The target is large ribosomal subunit protein uL10: MAKTLDQKKKELHIIKDNLQKAKSVVFADFKGIPTESLNKLKNTLIAKNSTFAVYKNTLIEKAINGLKLPTVTLSGPTALVYSFEDALTAIKELFKAQKEGLALEIRQAFLEGRLLNTAEVEQVSKLPNREQLLGQVLSGFNAPLVGFTGSLAGVQRKFLYAINSLKEKKV

The starting binder is a nanobody, numbered sequentially along its chain: EVQLVESGGGLVQAGGSLRLFCAASGFTLSYFDVAWLRQAPGKRREWVALITSSGGIYYADSVKDRFTISRDNAKNTVSLQMNSLKPEDTAIYFCARPGYVVPPLWGQGTQVTVSS

A model of the two together, with the target as the first chain:
């Protein structure tokens, strides 16, 4: 009972609002990370239109259920890392930080209306930036993408840029 | 209730102009990307223009330099100015809030008919 009912309602609203605005959200475990290192990561993310926030798992799960998103089961301390400008920026920054020695565990992500596991998130982190931007535009139109991809200049991209690759749209 | 409503469609002669509007209710549109798409009879829906929440603007090749997307935050709207219209621009035009984390939100569509 660390928070009042009013504080929990406010946080629930913030989580829901951010999930609606975000282009991706990563679920990460930050246990054991020194405060100084975590603050550096948070500042880097803010500079790239991303936000790192920590909430109780039951509150996160309540927000997800309230938005009728795919069910996620969380264990241990969980951070939500939202990316607001494009879907891959926060993901790439988290993997970069992890490779640079930060004890961050990247678990799952919501991307393109899907819940991705750790392996899928890692594959997405390897996509080139140009394909990343085009994939974000295409992923925002999920069901209409068939007609959209047919107009790309000879480059056919799969939705599954979140998994492997996305064909580039010529503009 | 959150919704998008398109308006401004109609019949126009080739070479003419038309301005479409997309109005949002139940949420603040300036925080979101907004796209225009169109669907001609018997064809698949195709994207036309995108304005991002950060102000980035993108067009499909078929409408570049003829169409202009813009945002009016005070009116909670996005508009599409369509100039130099061609018969092949005839379609139902939809505005949409793309489905990134949450599912997409679509308007009902507005008909644009360009006569030769």
């Amino acid at each position: 009972m660390a928070k009042t009912l009013d504080q929990k309602k406010k946080e629930l609203h913030i989580i829901k609002d951010n999930l609606q605005k975000a282009k991706s959200v990563v679920f990460a475990d930050f246990k054991g990370i020194p405060t100084e290192s975590l603050n550096k990561l948070k500042n880097t993310l803010i500079a790239k239109n991303s936000t790192f926030a920590v909430y109780k798992n039951t509150l996160i799960e309540k927000a997800i259920n309230g938005l009728k998103l795919p069910t996620v089961t969380l264990s241990g301390p969980t951070a939500l890392v939202y990316s607001f400008e494009d879907a891959l920026t926060a993901i790439k920054e988290l993997f970069k930080a992890q490779k640079e020695g930060l004890a961050l565990e990247i678990r799952q992500a919501f991307l393109e209306g899907r819940l991705l596991n750790t392996a899928e998130v890692e594959q997405v982190s390897k996509l080139p930036n140009r394909e990343q931007l085009l994939g974000q535009v295409l992923s925002g139109f999920n069901a209409p993408l068939v007609g959209f991809t047919g107009s790309l200049a000879g480059v056919q991209r799969k939705f599954l840029y979140a998994i492997n690759s996305l064909k580039e749209k010529k503009v | 209730e959150v919704q998008l409503v398109e308006s401004g469609g109609g019949l126009v002669q080739a070479g003419g102009s038309l301005r479409l509007f997309c109005a949002a209710s139940g949420f603040t549109l300036s925080y979101f990307d907004v796209a225009w798409l169109r669907q001609a009879p018997g064809k698949r829906r195709e994207w036309v223009a995108l304005i991002t929440s950060s102000g980035g603007i993108y067009y499909a090749d078929s409408v570049k330099d003829r169409f202009t997307i813009s945002r009016d935050n005070a009116k909670n709207t996005v508009s599409l100015q369509m100039n130099s219209l061609k018969p092949e621009d005839t379609a139902i035009y939809f505005c949409a809030r793309p489905g990134y984390v949450v599912p997409p939100l679509w308007g009902q569509g507005t008909q644009v008919t360009v006569s030769s």

All structures and outcomes below are predictions from a structural model, plausible but not verified by experiment.

## Variant 1

F32→E/S53→V/S54→R/P98→L spans all three binding loops. F32 in CDR1 rests against target Q20 and K21, and P98 in CDR3 against target G140 and F141. In CDR2, S53 has no stable contact and S54 grazes target E85. The modelled interface deteriorates sharply. The binder cannot be placed reliably, so the starting sequence remains the working design.

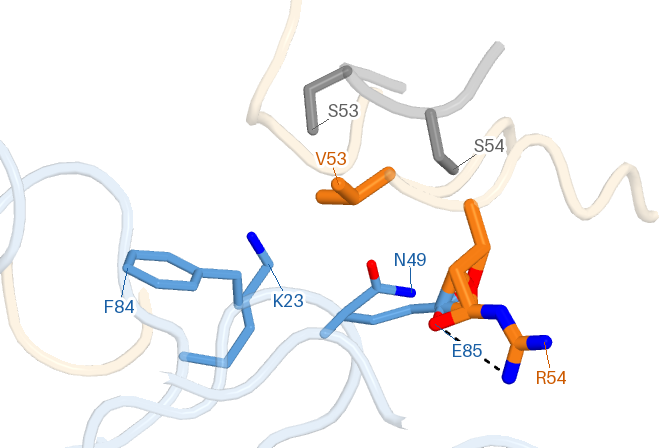
S54→R and S53→V with target K23, F84 and E85, showing old side chains in gray, new ones in orange and target residues in blue. Only one of the repeated predictions is pictured each time, with dashes for its possible hydrogen bonds; a bond that most other predictions lack is treated as absent in the text.

## Variant 2

F32→L/P98→L revisits the residues lying against target Q20 and K21 and target G140 and F141. The pair is predicted to be strongly deleterious, with no dependable binding arrangement. Losing either the aromatic ring or proline's backbone restraint could be responsible.

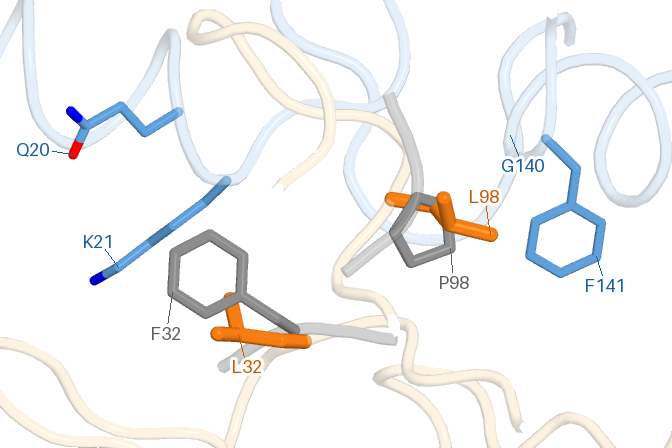
P98→L and F32→L, overlaid on the earlier pose, with target Q20, K21, G140 and F141.

## Variant 3

In Y31→F/V102→R, CDR1's Y31 starts against target K21, and CDR3's V102 against target Q20 and L69. The modelled interface deteriorates greatly, leaving the new contacts uncertain. A long, charged arginine may suit the partly hydrophobic site poorly, though its effect is not isolated.

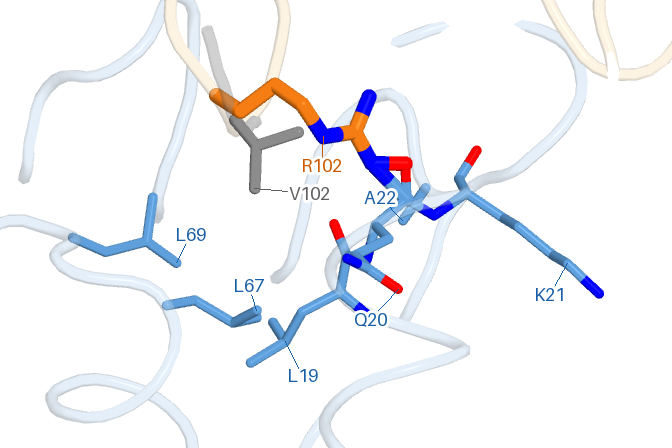
V102→R with target L19, Q20, L67 and L69.

## Variant 4

Y59→S/G99→D changes a CDR2 residue without stable contacts and a CDR3 glycine whose backbone hydrogen-bonds to that of target G140. The prediction is strongly deleterious, and no clear placement emerges. Aspartate might restrict a backbone shape that glycine allows.

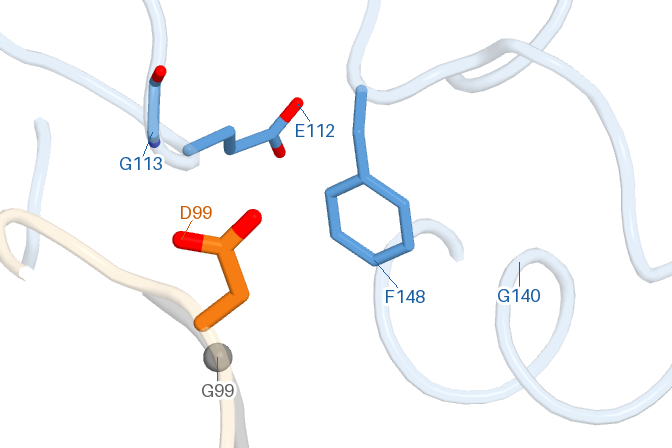
G99→D with target E112, G113 and G140.

## Variant 5

S54→G/P98→G removes the side chains that brush target E85 and meet target G140 and F141. The modelled interface deteriorates. G98 only skims target F141, and binder framework residue L37 loses it. Gains elsewhere, including binder W47 against target L138, apparently do not compensate.

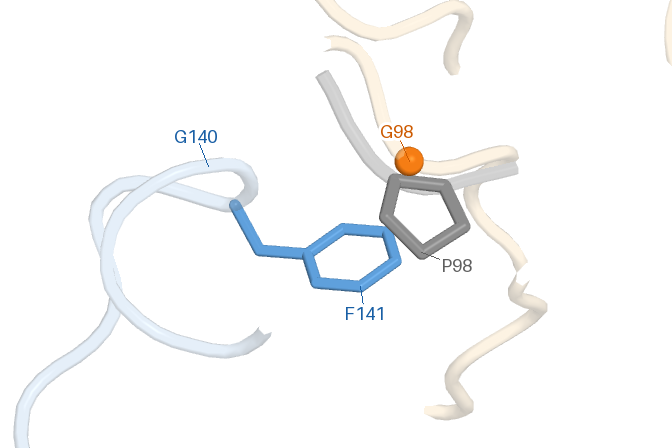
P98→G with target G140 and F141.

## Variant 6

A96→F/Y100→S alters CDR3. A96 has no stable contact, while Y100 touches target K23, Q136 and G140 and forms backbone hydrogen bonds with target E112 and G113. The modelled interface improves, and this becomes the working design.

S100 keeps the backbone bonds and the K23 contact, while F96 finds no steady partner. The binder shifts, its Y31 and S53 now hydrogen-bonding to target D17 and K23 respectively, and gives up some contact with target F141 and F148. Removing the tyrosine ring may permit this repositioning, but F96 could contribute indirectly.

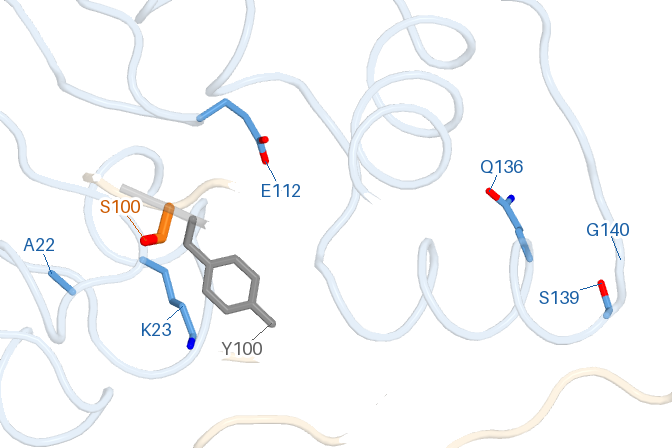
Y100→S with target K23, E112, Q136 and G140.

## Variant 7

Y59→Q/P104→T edits the periphery: Y59 has no regular partner, and CDR3's P104 grazes target E112. The pair is predicted to be neutral and is not kept. Neither new residue engages the target. Binder CDR1 loses contacts with target D17 and Q20, so the contacts do not explain the unchanged outcome.

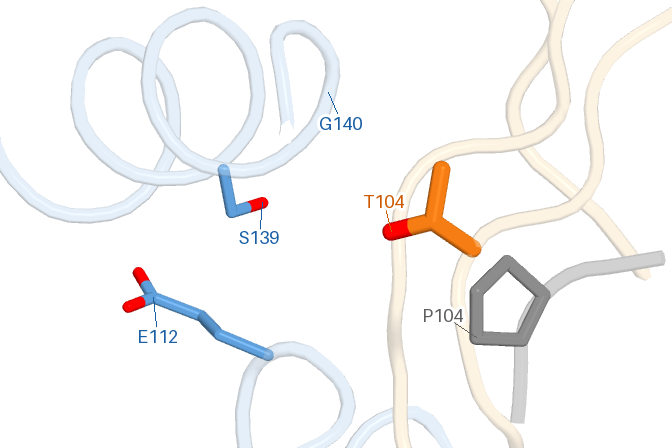
P104→T with target E112, S139 and G140.

## Variant 8

F32→D/G99→Y replaces the ring against target Q20 and the glycine now brushing target E112. The modelled interface deteriorates severely. Y99 reaches target E112 and S139, but D32 scarcely meets Q20, and binder Y31 loses its hydrogen bond to target D17. Disrupting CDR1 may outweigh the added contacts.

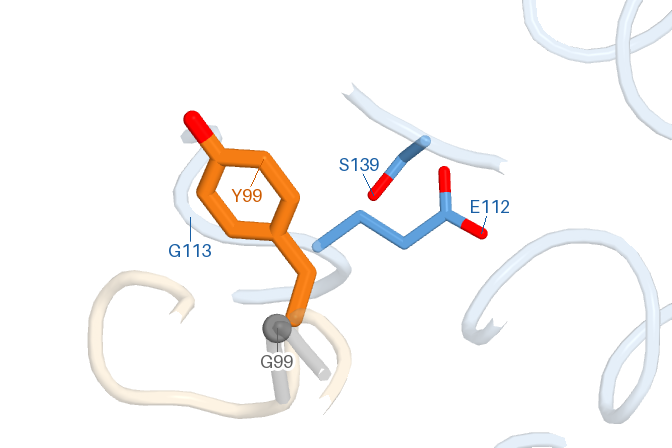
G99→Y with target E112, G113 and S139.

## Variant 9

S53→D/F96→A/S100→Y/V102→Q combines two reversions with two new edits. S53 hydrogen-bonds to target K23, F96 has no stable partner, S100 meets target K23, E112 and G113, and V102 touches target L69. Together they are predicted to be highly deleterious. No reliable pose remains; undoing the earlier gain may be part of the cause.

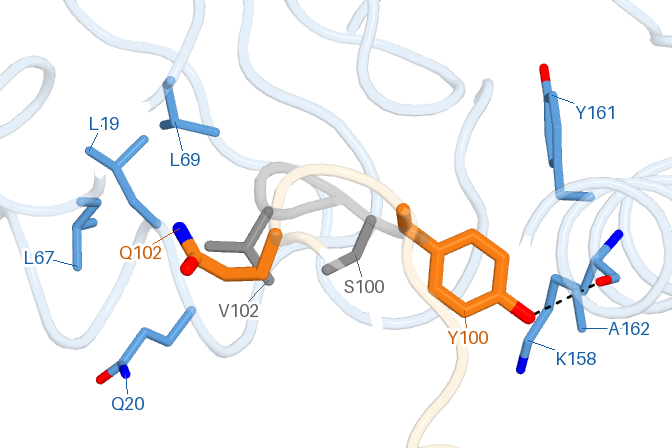
S100→Y and V102→Q with target L19, Q20, L69 and Y161.

## Variant 10

Y31→W/A35→F/S53→R/Y58→T reworks CDR1 and CDR2. Y31 lies along target D17, Q20 and K21, hydrogen-bonding to D17, and S53 bonds to target K23. A35 and Y58 lack steady contacts. The set is predicted to be beneficial and is carried forward.

In a shifted pose, W31 covers the same helical residues without the hydrogen bond, F35 reaches target V137, T58 stays unengaged, and binder V102 regains target Q20. R53 hydrogen-bonds to the backbone of target K21 and F84. Arginine is a good donor to backbone carbonyls, which may offset the nearby positive charge of target K23, though no single edit can take the credit.

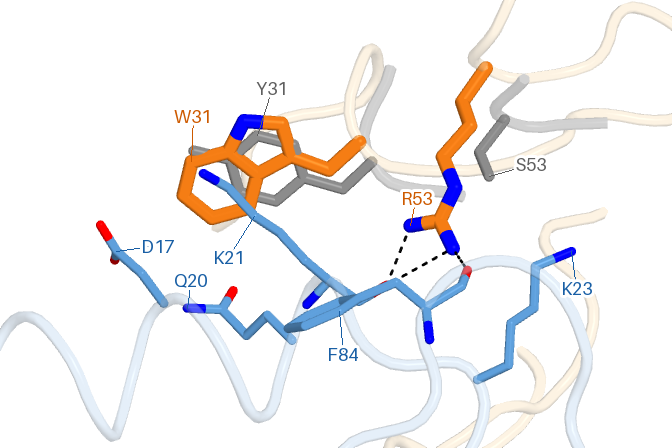
Y31→W and S53→R with target D17, Q20, K21, K23 and F84.

## Variant 11

F35→Y/V102→A adds a hydroxyl to the ring touching target V137 and trims the valine against target Q20. A large deterioration of the modelled interface follows. A102 gains a backbone hydrogen bond to target G113, but both former contacts go, and binder W31 leaves target D17. The lost packing probably matters more than the new bond.

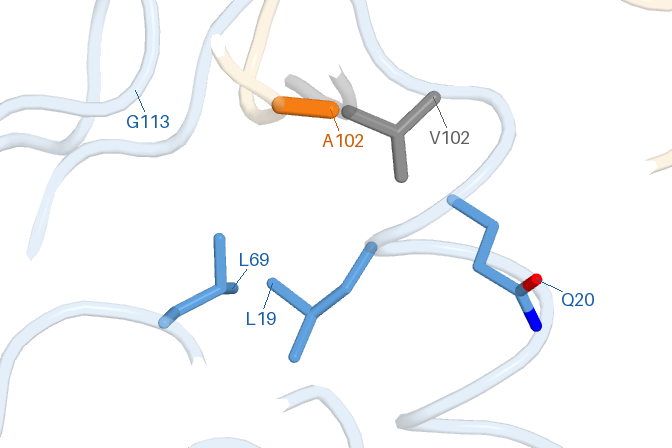
V102→A with target L19, Q20, L69 and G113.

## Variant 12

Before F35→S/P103→W, F35 meets target V137 and CDR3's P103 lightly contacts target L69 and G113. The edits are predicted to be deleterious. W103 spreads across target P70, G113 and R114, while S35 loses V137. That loss, or a loop less restrained without proline, may cost more than tryptophan adds.

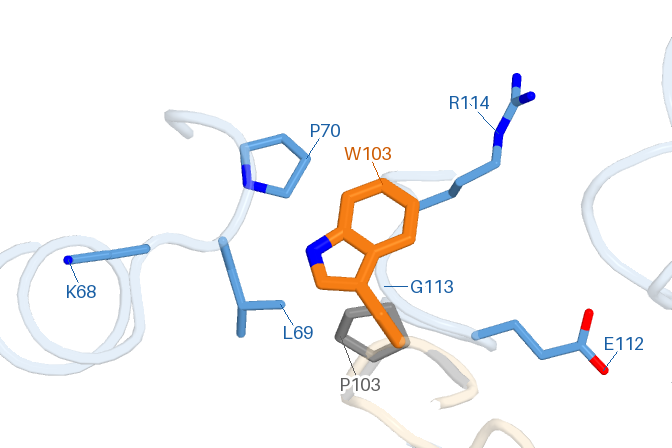
P103→W with target L69, P70, G113 and R114.

## Variant 13

S100→Y/V102→A changes the serine beside target K23, E112 and G113 and the valine against target Q20. The modelled interface deteriorates markedly. Y100 retains the backbone bonds and adds target A22, but A102 makes only glancing contacts and binder F32 loses Q20. As in variant 11, shortening the valine is a plausible but unisolated cause.

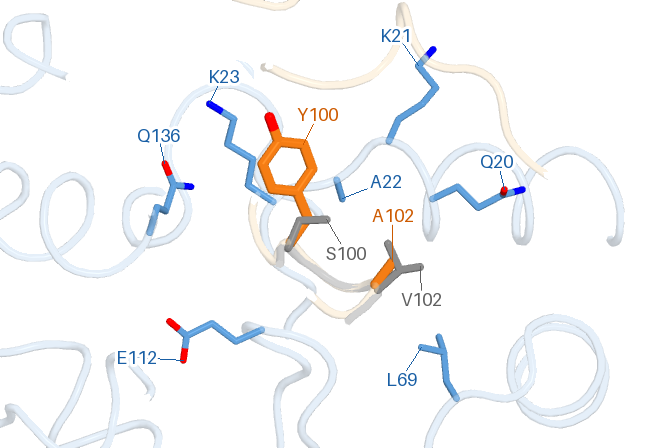
S100→Y and V102→A with target Q20, A22, K23 and L69.

## Variant 14

F35→L/P98→V/G99→S/S100→Q alters the contact with target V137 and a stretch of CDR3. P98 and G99 skim target Q136, G99 also skims target E112, and S100 holds target K23, E112 and G113. The combination is predicted to be severely deleterious. Without a trustworthy placement, contacts cannot explain why.

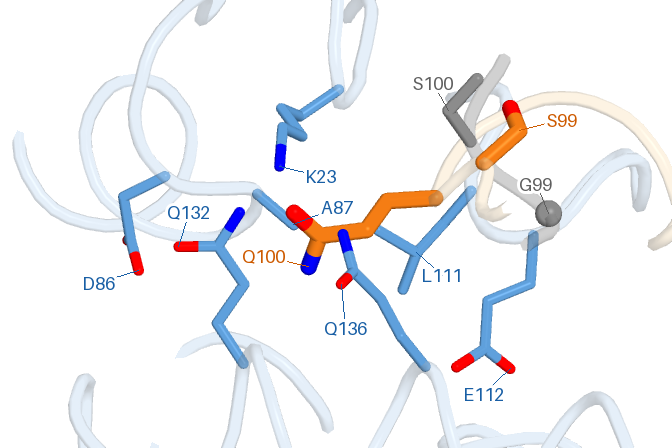
S100→Q and G99→S, overlaid on the earlier pose, with target K23, E112 and Q136.

## Variant 15

L50→K/S100→M pairs a CDR2 leucine, now without stable contacts, with the serine that touches target K23 and bonds to target E112 and G113. The modelled interface improves, giving a new working design.

M100 preserves the backbone bonds and lies along target K21, A22 and K23. K50 has no steady partner, and the shifted binder loses the salt bridge from its D33 to target K23. Flexible methionine may fit well against alanine and the hydrocarbon stems of the lysines, although K50 could also contribute.

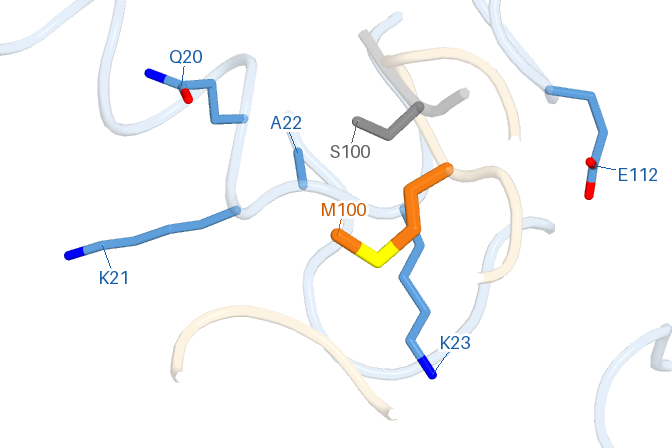
S100→M with target K21, A22, K23 and E112.

## Variant 16

G99→E/P104→D places acids at two positions that graze target E112. The modelled interface is essentially unchanged, and the working design stays. D104 makes no stable contact, while E99 presses against E112, where added packing may balance charge repulsion.

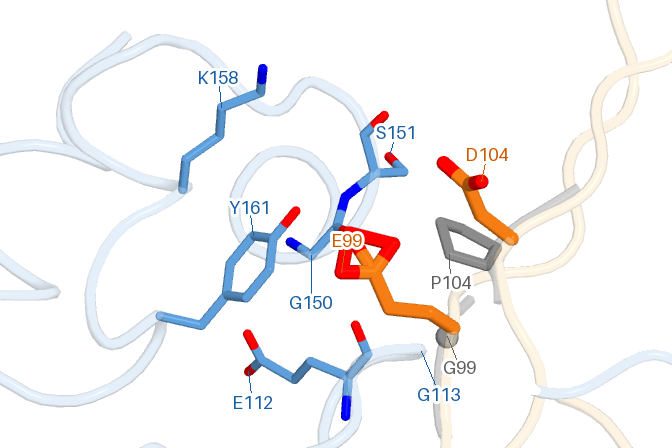
G99→E and P104→D with target E112 and G113.

## Variant 17

R53→L/G99→Y replaces the arginine bonded to the backbone of target K21 and F84 and the glycine near target E112. The pair is predicted to be strongly deleterious, with no convincing pose. Leucine's side chain cannot donate those hydrogen bonds, and tyrosine may crowd the loop.

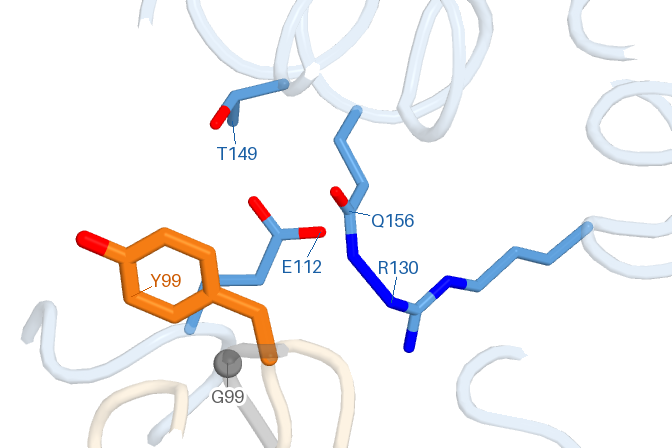
G99→Y with target E112, R130, T149 and Q156.

## What the predictions favor

The best design overall is variant 15: EVQLVESGGGLVQAGGSLRLFCAASGFTLSWFDVFWLRQAPGKRREWVAKITRSGGITYADSVKDRFTISRDNAKNTVSLQMNSLKPEDTAIYFCFRPGMVVPPLWGQGTQVTVSS

It carries Y31→W/A35→F/L50→K/S53→R/Y58→T/A96→F/Y100→M, and its confidently modelled interface is greatly improved over the start.

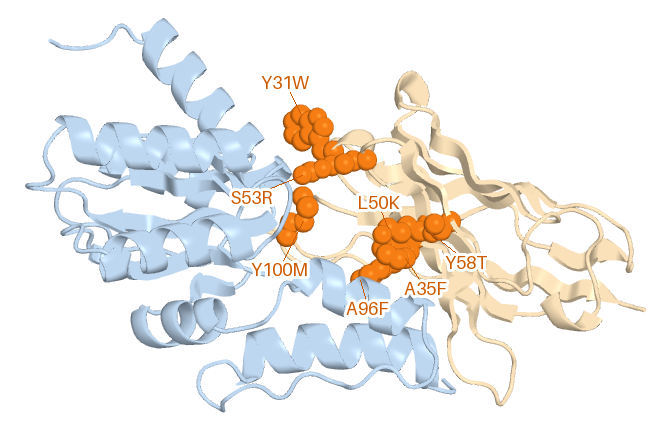
The final complex, with the target pale blue, the binder pale orange and side chains that differ from the start as orange spheres.

The predictions favor a binder centered on target residues D17 to V25 and the neighboring F110 to G113. CDR3 supplies the core. Binder V101, never edited, nestles among target L19, A22, S24, V25 and F110, and together with residue 100 pairs its backbone with the target's. Flexible, nonpolar methionine appears to suit position 100, followed by compact V102 against target Q20 and P103 against target G113.

Around this core, the predictions favor aromatic rings at binder positions 31 and 32 against the target helix, and a long hydrogen-bond donor at 53. Binder F35, K50, T58 and F96 arrived with beneficial sets of edits but are not among the final contacts, so their individual value is uncertain.

The predictions argue against replacing binder F32 or P98, making V102 smaller or polar, or putting tyrosine at 99, although each was tried only alongside other edits. Glycine is the cautious choice at 99, with glutamate tolerated in one pairing. Extra contacts alone do not ensure a predicted gain, particularly when packing against the target helix is lost.